The target is a Rieske domain-containing protein from Alphaproteobacteria.

Target sequence: MSEHKLCSIHEIEDEDSKEFFVTRGESDQSILVVKKDGQLSVFINNCPHLGIPMNLEPDRFLDMEKNFIMCSTHGALFKIEDGECVYGPCLGKKLAPVPYEIRGEELFVPKDL

Starting binder sequence: QYHFEIPQELLAAMKQEGKSSRTMKKIYNAFARKVREEKDEGKLQEIFQEFTGVFRLFKFLNQ

Structure prediction before any mutation:
Amino acid sequence: MSEHKLCSIHEIEDEDSKEFFVTRGESDQSILVVKKDGQLSVFINNCPHLGIPMNLEPDRFLDMEKNFIMCSTHGALFKIEDGECVYGPCLGKKLAPVPYEIRGEELFVPKDL
Amino acid sequence: QYHFEIPQELLAAMKQEGKSSRTMKKIYNAFARKVREEKDEGKLQEIFQEFTGVFRLFKFLNQ
């Protein structure tokens, strides 16, 4: 299966997040990666409320307490472990998870996202 | 009730910002799509207000 290498797992600190762009035909797909308690979570960077990116600033996806993924526009909060909305206008919706694989110390996602 | 007209100044400003920001390019594309697909004038006004707020916040945070 064709895959994108995103980064080394060490490029993301615990309680931190990063945005990556992967090519999808003639456009880019934005994805977000969060590390918490040594565990990586990967989602499509698309807030279900307006269908726009979750972040209005580079790489900033976590709330102040580092307990939730937060959409910058209306403050919707999503569980880091599964992307389920727990507060705000997106209740009943969830972030779309991206399957990933760690090979050695490298993080990979599918090219067909 | 006020009849809503498409806000060409907002569209142009977002499109211009999208030339240097992939985030704003995605926001612009989402806005343009919602405006193109929605026929209800009341909902179009709500969409305009939402995206005006998003654009202003983006500019504030990234100045």

All structures and binding effects described here are computed predictions rather than measurements.

## Candidate 1

Problem: How does the starting binder fare with Lys26Leu in helix 2 and Phe48Leu in helix 3?

Solution: It comes out ahead in the prediction and becomes the parent sequence, on which later mutations build until another candidate replaces it. Lys26 rests against target Phe21, Ser30 and Pro53 and hydrogen-bonds to the Asp28 backbone, while Leu26 keeps only Pro53. Leucine may be less costly to bury than charged lysine, although position 48, without a lasting target contact, could also contribute.

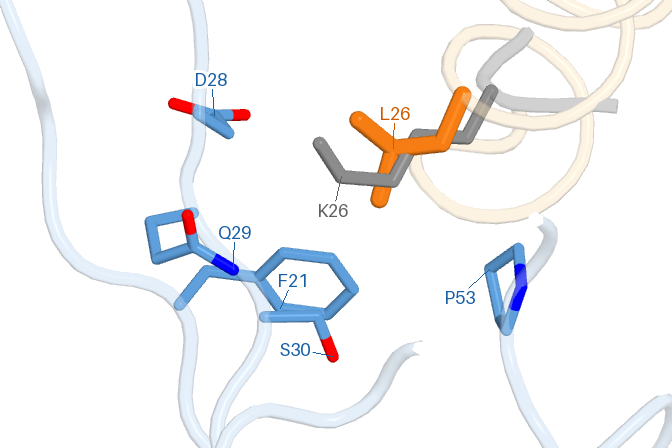
Lys26Leu, with the old side chain gray, the new one orange, and target Phe21, Asp28, Gln29, Ser30 and Pro53 blue. Each close-up shows one of several predicted models, with close polar atoms joined by dashes; only those that persist from model to model count as bonds in the text.

## Candidate 2

Problem: What follows from Arg22Ala in helix 2 and Glu50Lys in helix 3?

Solution: The prediction puts this pair behind the parent sequence, in a different pose. Arg22 lies against target Phe21 and forms a salt bridge with Asp28, while Glu50 touches target Leu50 and hydrogen-bonds to His74. Neither replacement holds a contact, suggesting that one or both original residues help orient the binder.

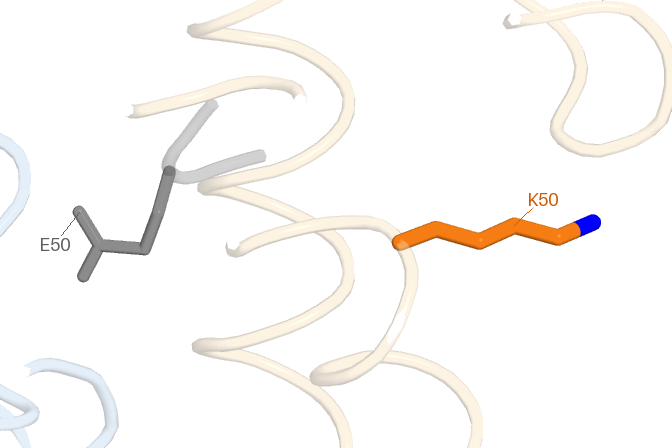
Glu50Lys, with the old binder overlaid on the new pose.

## Candidate 3

Problem: How do Leu26Ile and Lys34Tyr, both in helix 2, affect the binder?

Solution: They leave it far behind in the prediction. In the parent sequence, Leu26 meets target Pro53 and Lys34 meets target Leu50. The candidate cannot be placed reliably, so its contacts are unknown. Isoleucine's branching near the backbone or tyrosine's bulk may fit poorly.

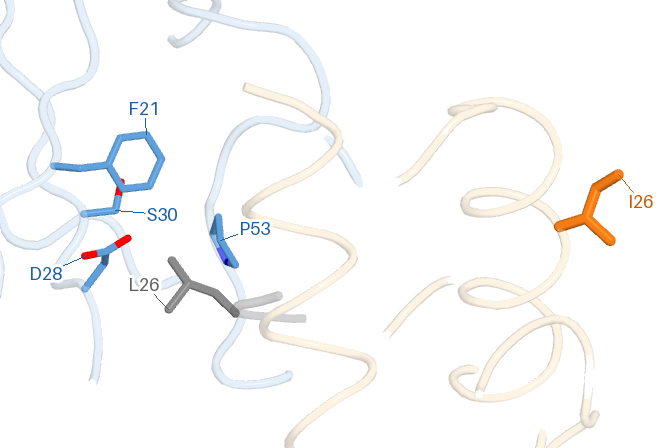
Leu26Ile overlaid on the earlier pose, near target Phe21, Asp28, Ser30 and Pro53.

## Candidate 4

Problem: What happens with Ala30Val in helix 2 and Phe51Glu in helix 3?

Solution: The candidate comes out far behind, with no dependable predicted pose. Ala30 only grazes target Leu50, Gly51 and Ile52, whereas Phe51 sits against Leu50 and Ile52. A charge on that hydrophobic patch is a plausible cause, though valine may also crowd it.

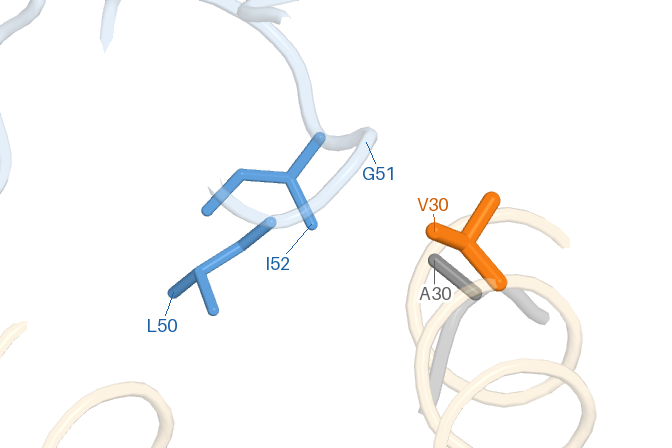
Ala30Val overlaid on the earlier pose, beside target Leu50, Gly51 and Ile52.

## Candidate 5

Problem: Where do Phe51Ile and Leu57Gly, both in helix 3, leave the design?

Solution: It falls far behind in the prediction, and its placement is uncertain. The mutations remove the ring that covers target Leu50 and Ile52 and the side chain that meets target Leu56. Glycine's flexibility may also loosen the helix.

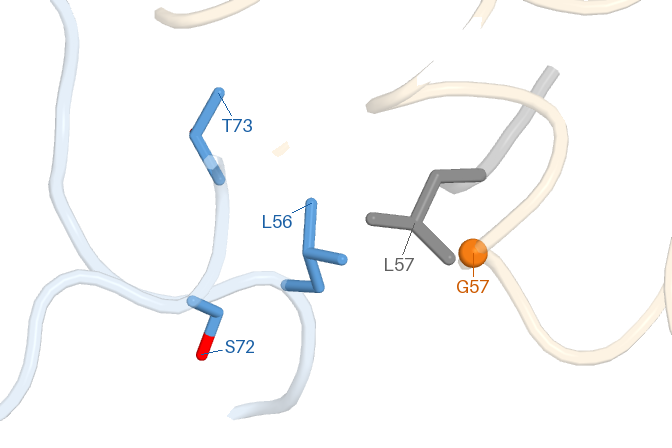
Leu57Gly with target Leu56, Ser72 and Thr73.

## Candidate 6

Problem: What is the effect of Lys25Arg and Leu26Lys in helix 2?

Solution: This candidate comes out behind in the prediction. Arg25 gains a salt bridge to target Asp28 that Lys25 lacks. Lys26 keeps the contact with target Pro53 and regains Ser30 and the Asp28 backbone. The result supports a preference for leucine at 26, without isolating it.

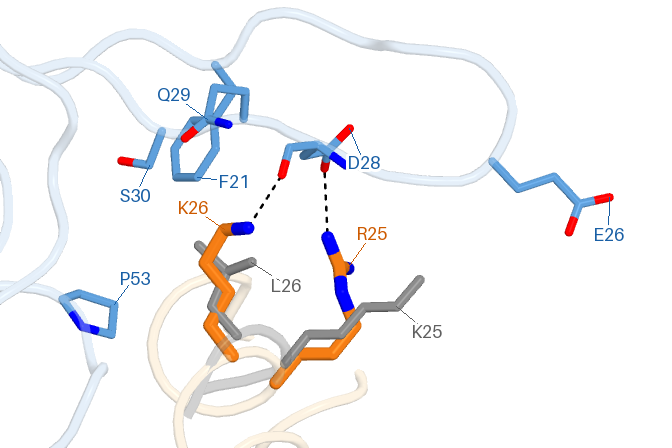
Leu26Lys and Lys25Arg near target Phe21, Asp28, Ser30 and Pro53.

## Candidate 7

Problem: How does Thr23Val in helix 2 combine with Phe51Leu in helix 3?

Solution: The prediction places the combination far behind. Val23 touches target Pro53 just as threonine does, but Leu51 loses target Leu50 and Ile52. Binder Phe31 now reaches Ile52, apparently without making up for the missing ring.

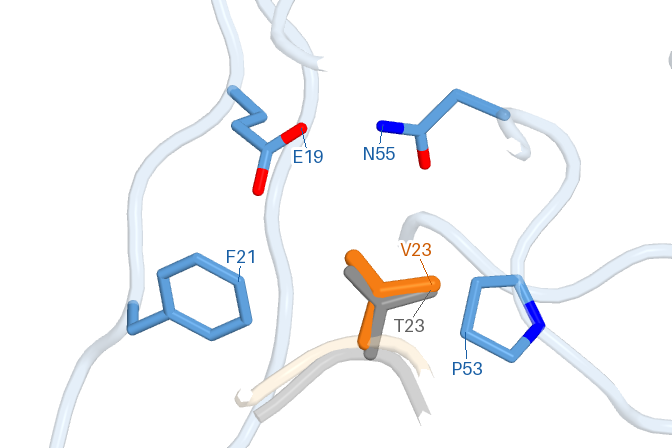
Thr23Val with target Glu19, Phe21, Pro53 and Asn55.

## Candidate 8

Problem: What comes of Arg22Leu in helix 2 with Phe51Ile in helix 3?

Solution: The pair lands far behind in the prediction. Leu22 retains target Phe21 but cannot form the Asp28 salt bridge, and Ile51 loses hold of target Leu50 and Ile52. Binder Leu26 and Phe31 gain contacts with target Phe21 and Ile52, respectively. Hydrophobic character alone seems insufficient at one or both mutated sites.

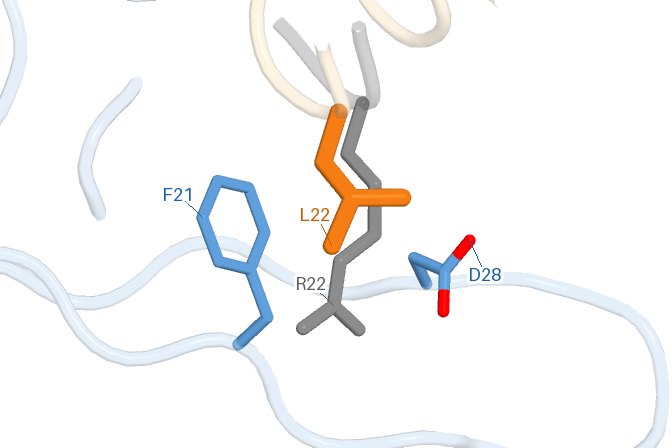
Arg22Leu beside target Phe21 and Asp28.

## Candidate 9

Problem: How does the binder respond to Ala30Tyr and Lys34His in helix 2?

Solution: It comes out far behind in the prediction. Tyr30 presses on target Leu50, Gly51 and Ile52, which alanine only brushes, and hydrogen-bonds to the Leu50 backbone. However, binder His34 and Phe51 both lose Leu50, so the large tyrosine may displace existing packing.

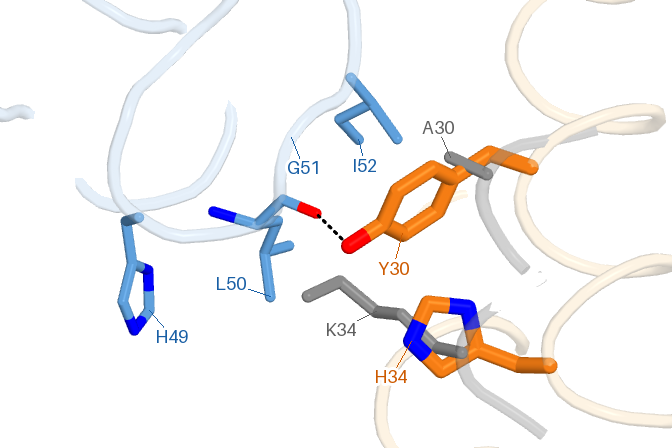
Ala30Tyr and Lys34His with target His49, Leu50, Gly51 and Ile52.

## Candidate 10

Problem: What happens with Lys19Arg in helix 1 and Gln45Asn in helix 3?

Solution: The prediction puts this candidate ahead, and both mutations join the parent sequence. Neither position contacts the target consistently before or after, so the contacts do not explain the gain.

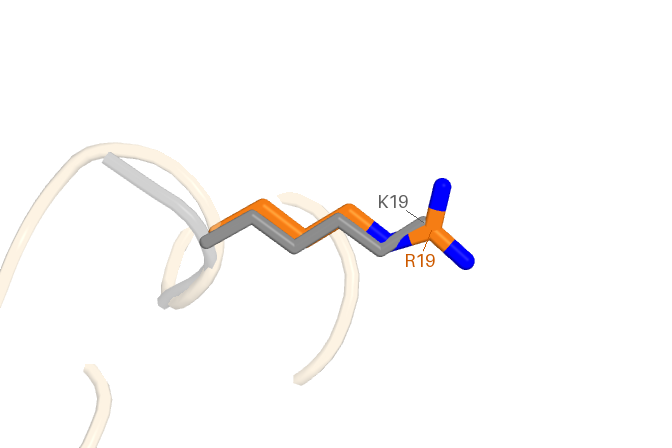
Lys19Arg, with no target residue close enough to draw.

## Candidate 11

Problem: Where do Lys34Leu in helix 2 and Phe58Met in helix 3 leave the binder?

Solution: It drops far behind the parent sequence in the prediction. Lys34 and Phe58 rest against target Leu50 and Leu56, respectively, but their replacements only skim those residues. Lysine's reach, phenylalanine's broad face, or both may matter here.

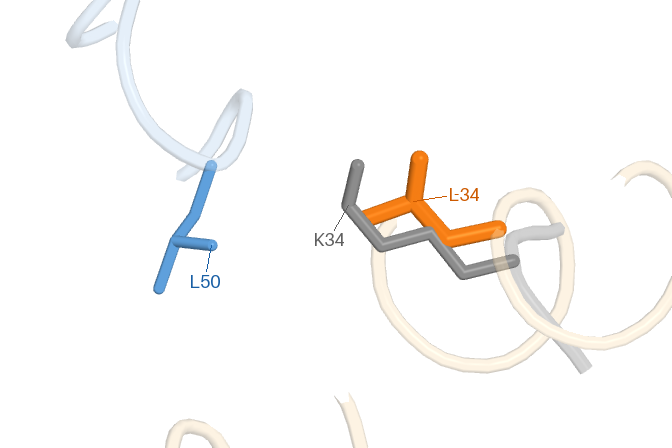
Lys34Leu beside target Leu50.

## Candidate 12

Problem: What do Asn45Glu and Gly53Ser in helix 3 do?

Solution: They put the candidate far behind in the prediction. Neither site has a lasting target contact in either version, while binder Arg19 gains interactions with target Glu19, Asn55 and Glu57. The contacts leave this loss unexplained.

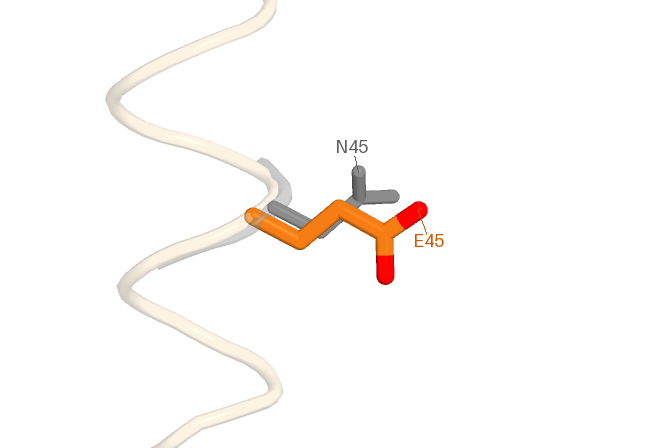
Asn45Glu, with no target residue close enough to draw.

## Candidate 13

Problem: How do Lys34Ala in helix 2 and Phe58Tyr in helix 3 fare?

Solution: They come out behind in the prediction. Ala34 no longer reaches target Leu50, Tyr58 only grazes target Leu56, and binder Val54 loses target Thr73. Thinner packing is a likely reason, but the two mutations cannot be separated.

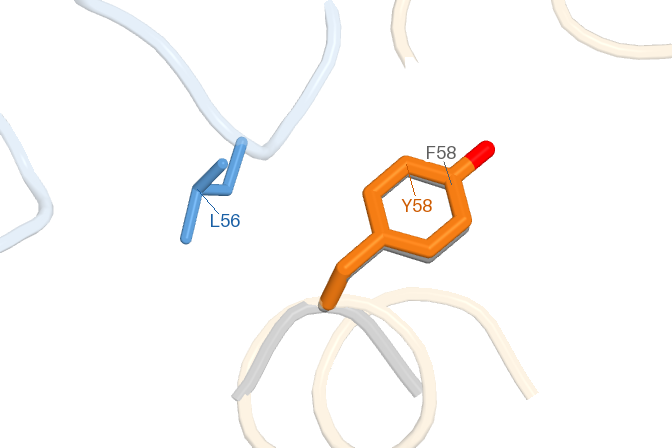
Phe58Tyr beside target Leu56.

## Candidate 14

Problem: What follows from Arg22Gln in helix 2 and Leu61Phe in helix 3?

Solution: In the prediction, the candidate falls far behind. Gln22 keeps target Phe21 but trades the Asp28 salt bridge for a hydrogen bond, while Phe61 retains target Leu56 and Glu57. Binder Arg19 gains target Glu19, Phe21 and Pro58, yet Thr23 loses target Pro53 and Val54 loses target Thr73. The missing charge or the larger ring may unsettle the fit.

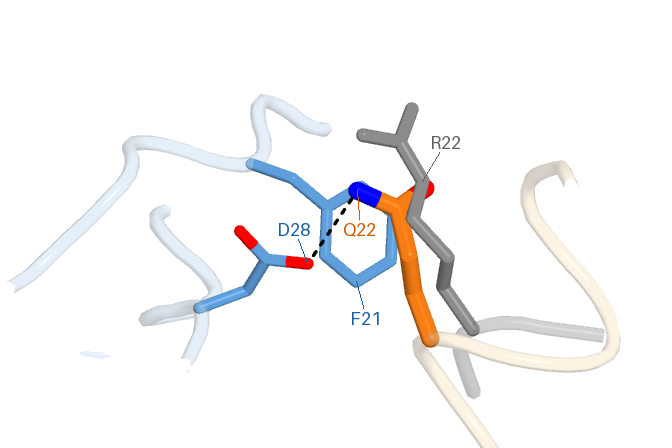
Arg22Gln with target Phe21 and Asp28.

## Candidate 15

Problem: What is the effect of Leu61Arg and Asn62Trp at the end of helix 3?

Solution: The prediction leaves this pair far behind. Both sites keep their contacts, with Arg61 adding a salt bridge to target Glu57 and Trp62 adding packing against target Leu56. Despite further gains at target Phe21, Pro53 and Thr73, binder Glu50 loses its hydrogen bond to target His74, and Val54 parts from Thr73. The binder may shift at the expense of more useful interactions.

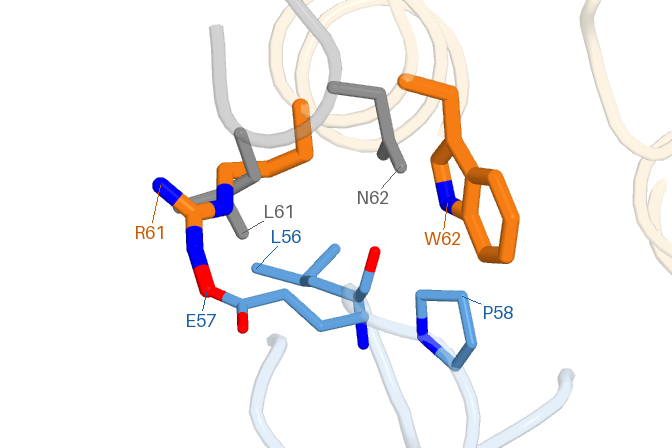
Asn62Trp and Leu61Arg near target Leu56, Glu57 and Pro58.

## Candidate 16

Problem: How does the design fare with Gly42Lys and Phe58Trp in helix 3?

Solution: It comes out about level in the prediction, so the parent sequence stays. Position 42 makes no regular target contact either way. Trp58 lies against target Leu56 as phenylalanine does, suggesting room for a larger ring that preserves this contact.

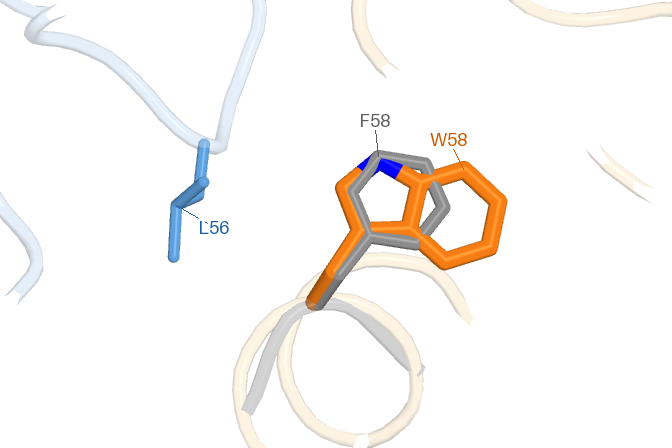
Phe58Trp beside target Leu56.

## Candidate 17

Problem: What comes of Ala30Thr in helix 2 and Leu61Lys in helix 3?

Solution: The candidate ends up far behind in the prediction. Thr30 meets target Ile52 and hydrogen-bonds to the Gly51 backbone. Lys61 keeps target Leu56 and adds a salt bridge to Glu57, and binder Arg19 gains target Phe21, Pro58 and Asp59. These gains do not explain the result, though burying polar groups beside hydrophobic residues may be costly.

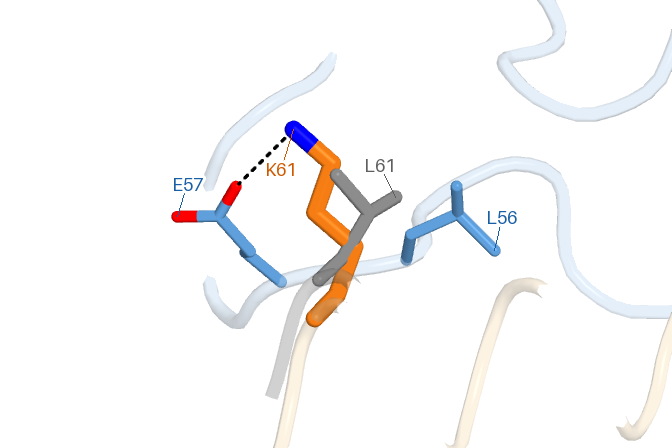
Leu61Lys with target Leu56 and Glu57.

## Candidate 18

Problem: How does Arg22Glu in helix 2 combine with Leu61Met in helix 3?

Solution: The combination comes out far behind, without a trustworthy predicted pose. Glu22 puts a negative charge where arginine pairs with target Asp28, so repulsion is plausible. Whether Met61 can match leucine against target Leu56 and Glu57 remains unknown.

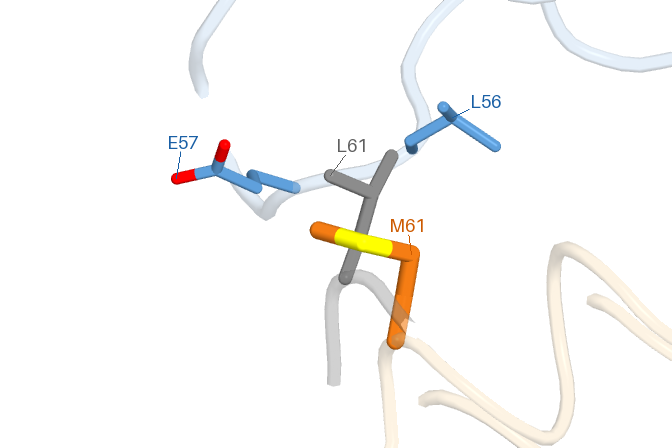
Leu61Met with target Leu56 and Glu57.

## The resulting design

Candidate 10 is the best overall and comes out far ahead of the starting binder in the prediction, with a confidently modelled interface. It carries Lys19Arg, Lys26Leu, Gln45Asn and Phe48Leu.

Final sequence: QYHFEIPQELLAAMKQEGRSSRTMKLIYNAFARKVREEKDEGKLNEILQEFTGVFRLFKFLNQ

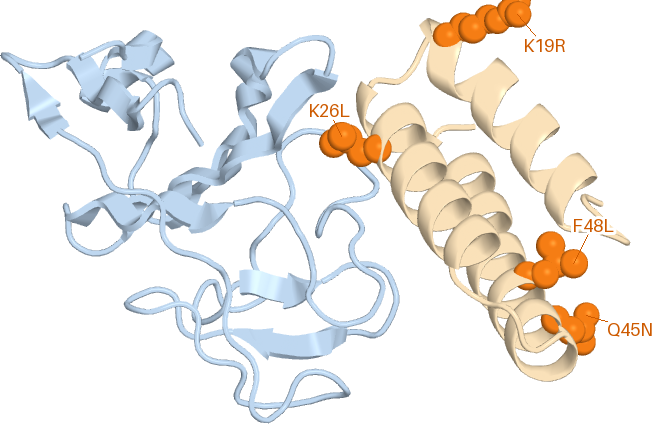
The final complex, with the target pale blue, the binder pale orange, and side chains that differ from the start as orange spheres.

## What the predictions favor

Because the mutations come in pairs, preferences at single positions are inferences. The predictions favor hydrophobic coverage of the target's loop residues Leu50, Ile52, Pro53 and Leu56 by helices 2 and 3. Binder Thr23 and Leu26 cover Pro53, while Ile27, Phe51 and Val54 gather at Ile52, and Leu57, Phe58 and Leu61 surround Leu56. Every candidate replacing Phe51 falls far behind. The favored side chains also include leucine at 26 and 61, small alanine at 30, long lysine at 34 against target Leu50, and phenylalanine or tryptophan at 58.

Around this core, the favored design keeps positively charged Arg22 against target Phe21 and Asp28, with hydrogen bonds from Glu50 to target His74 and from Asn62 to the target's Leu56 backbone. The predictions argue against removing the positive charge at 22 or the ring at 51, enlarging 30, or putting a charge at 61, even where the mutation adds a hydrogen bond or salt bridge.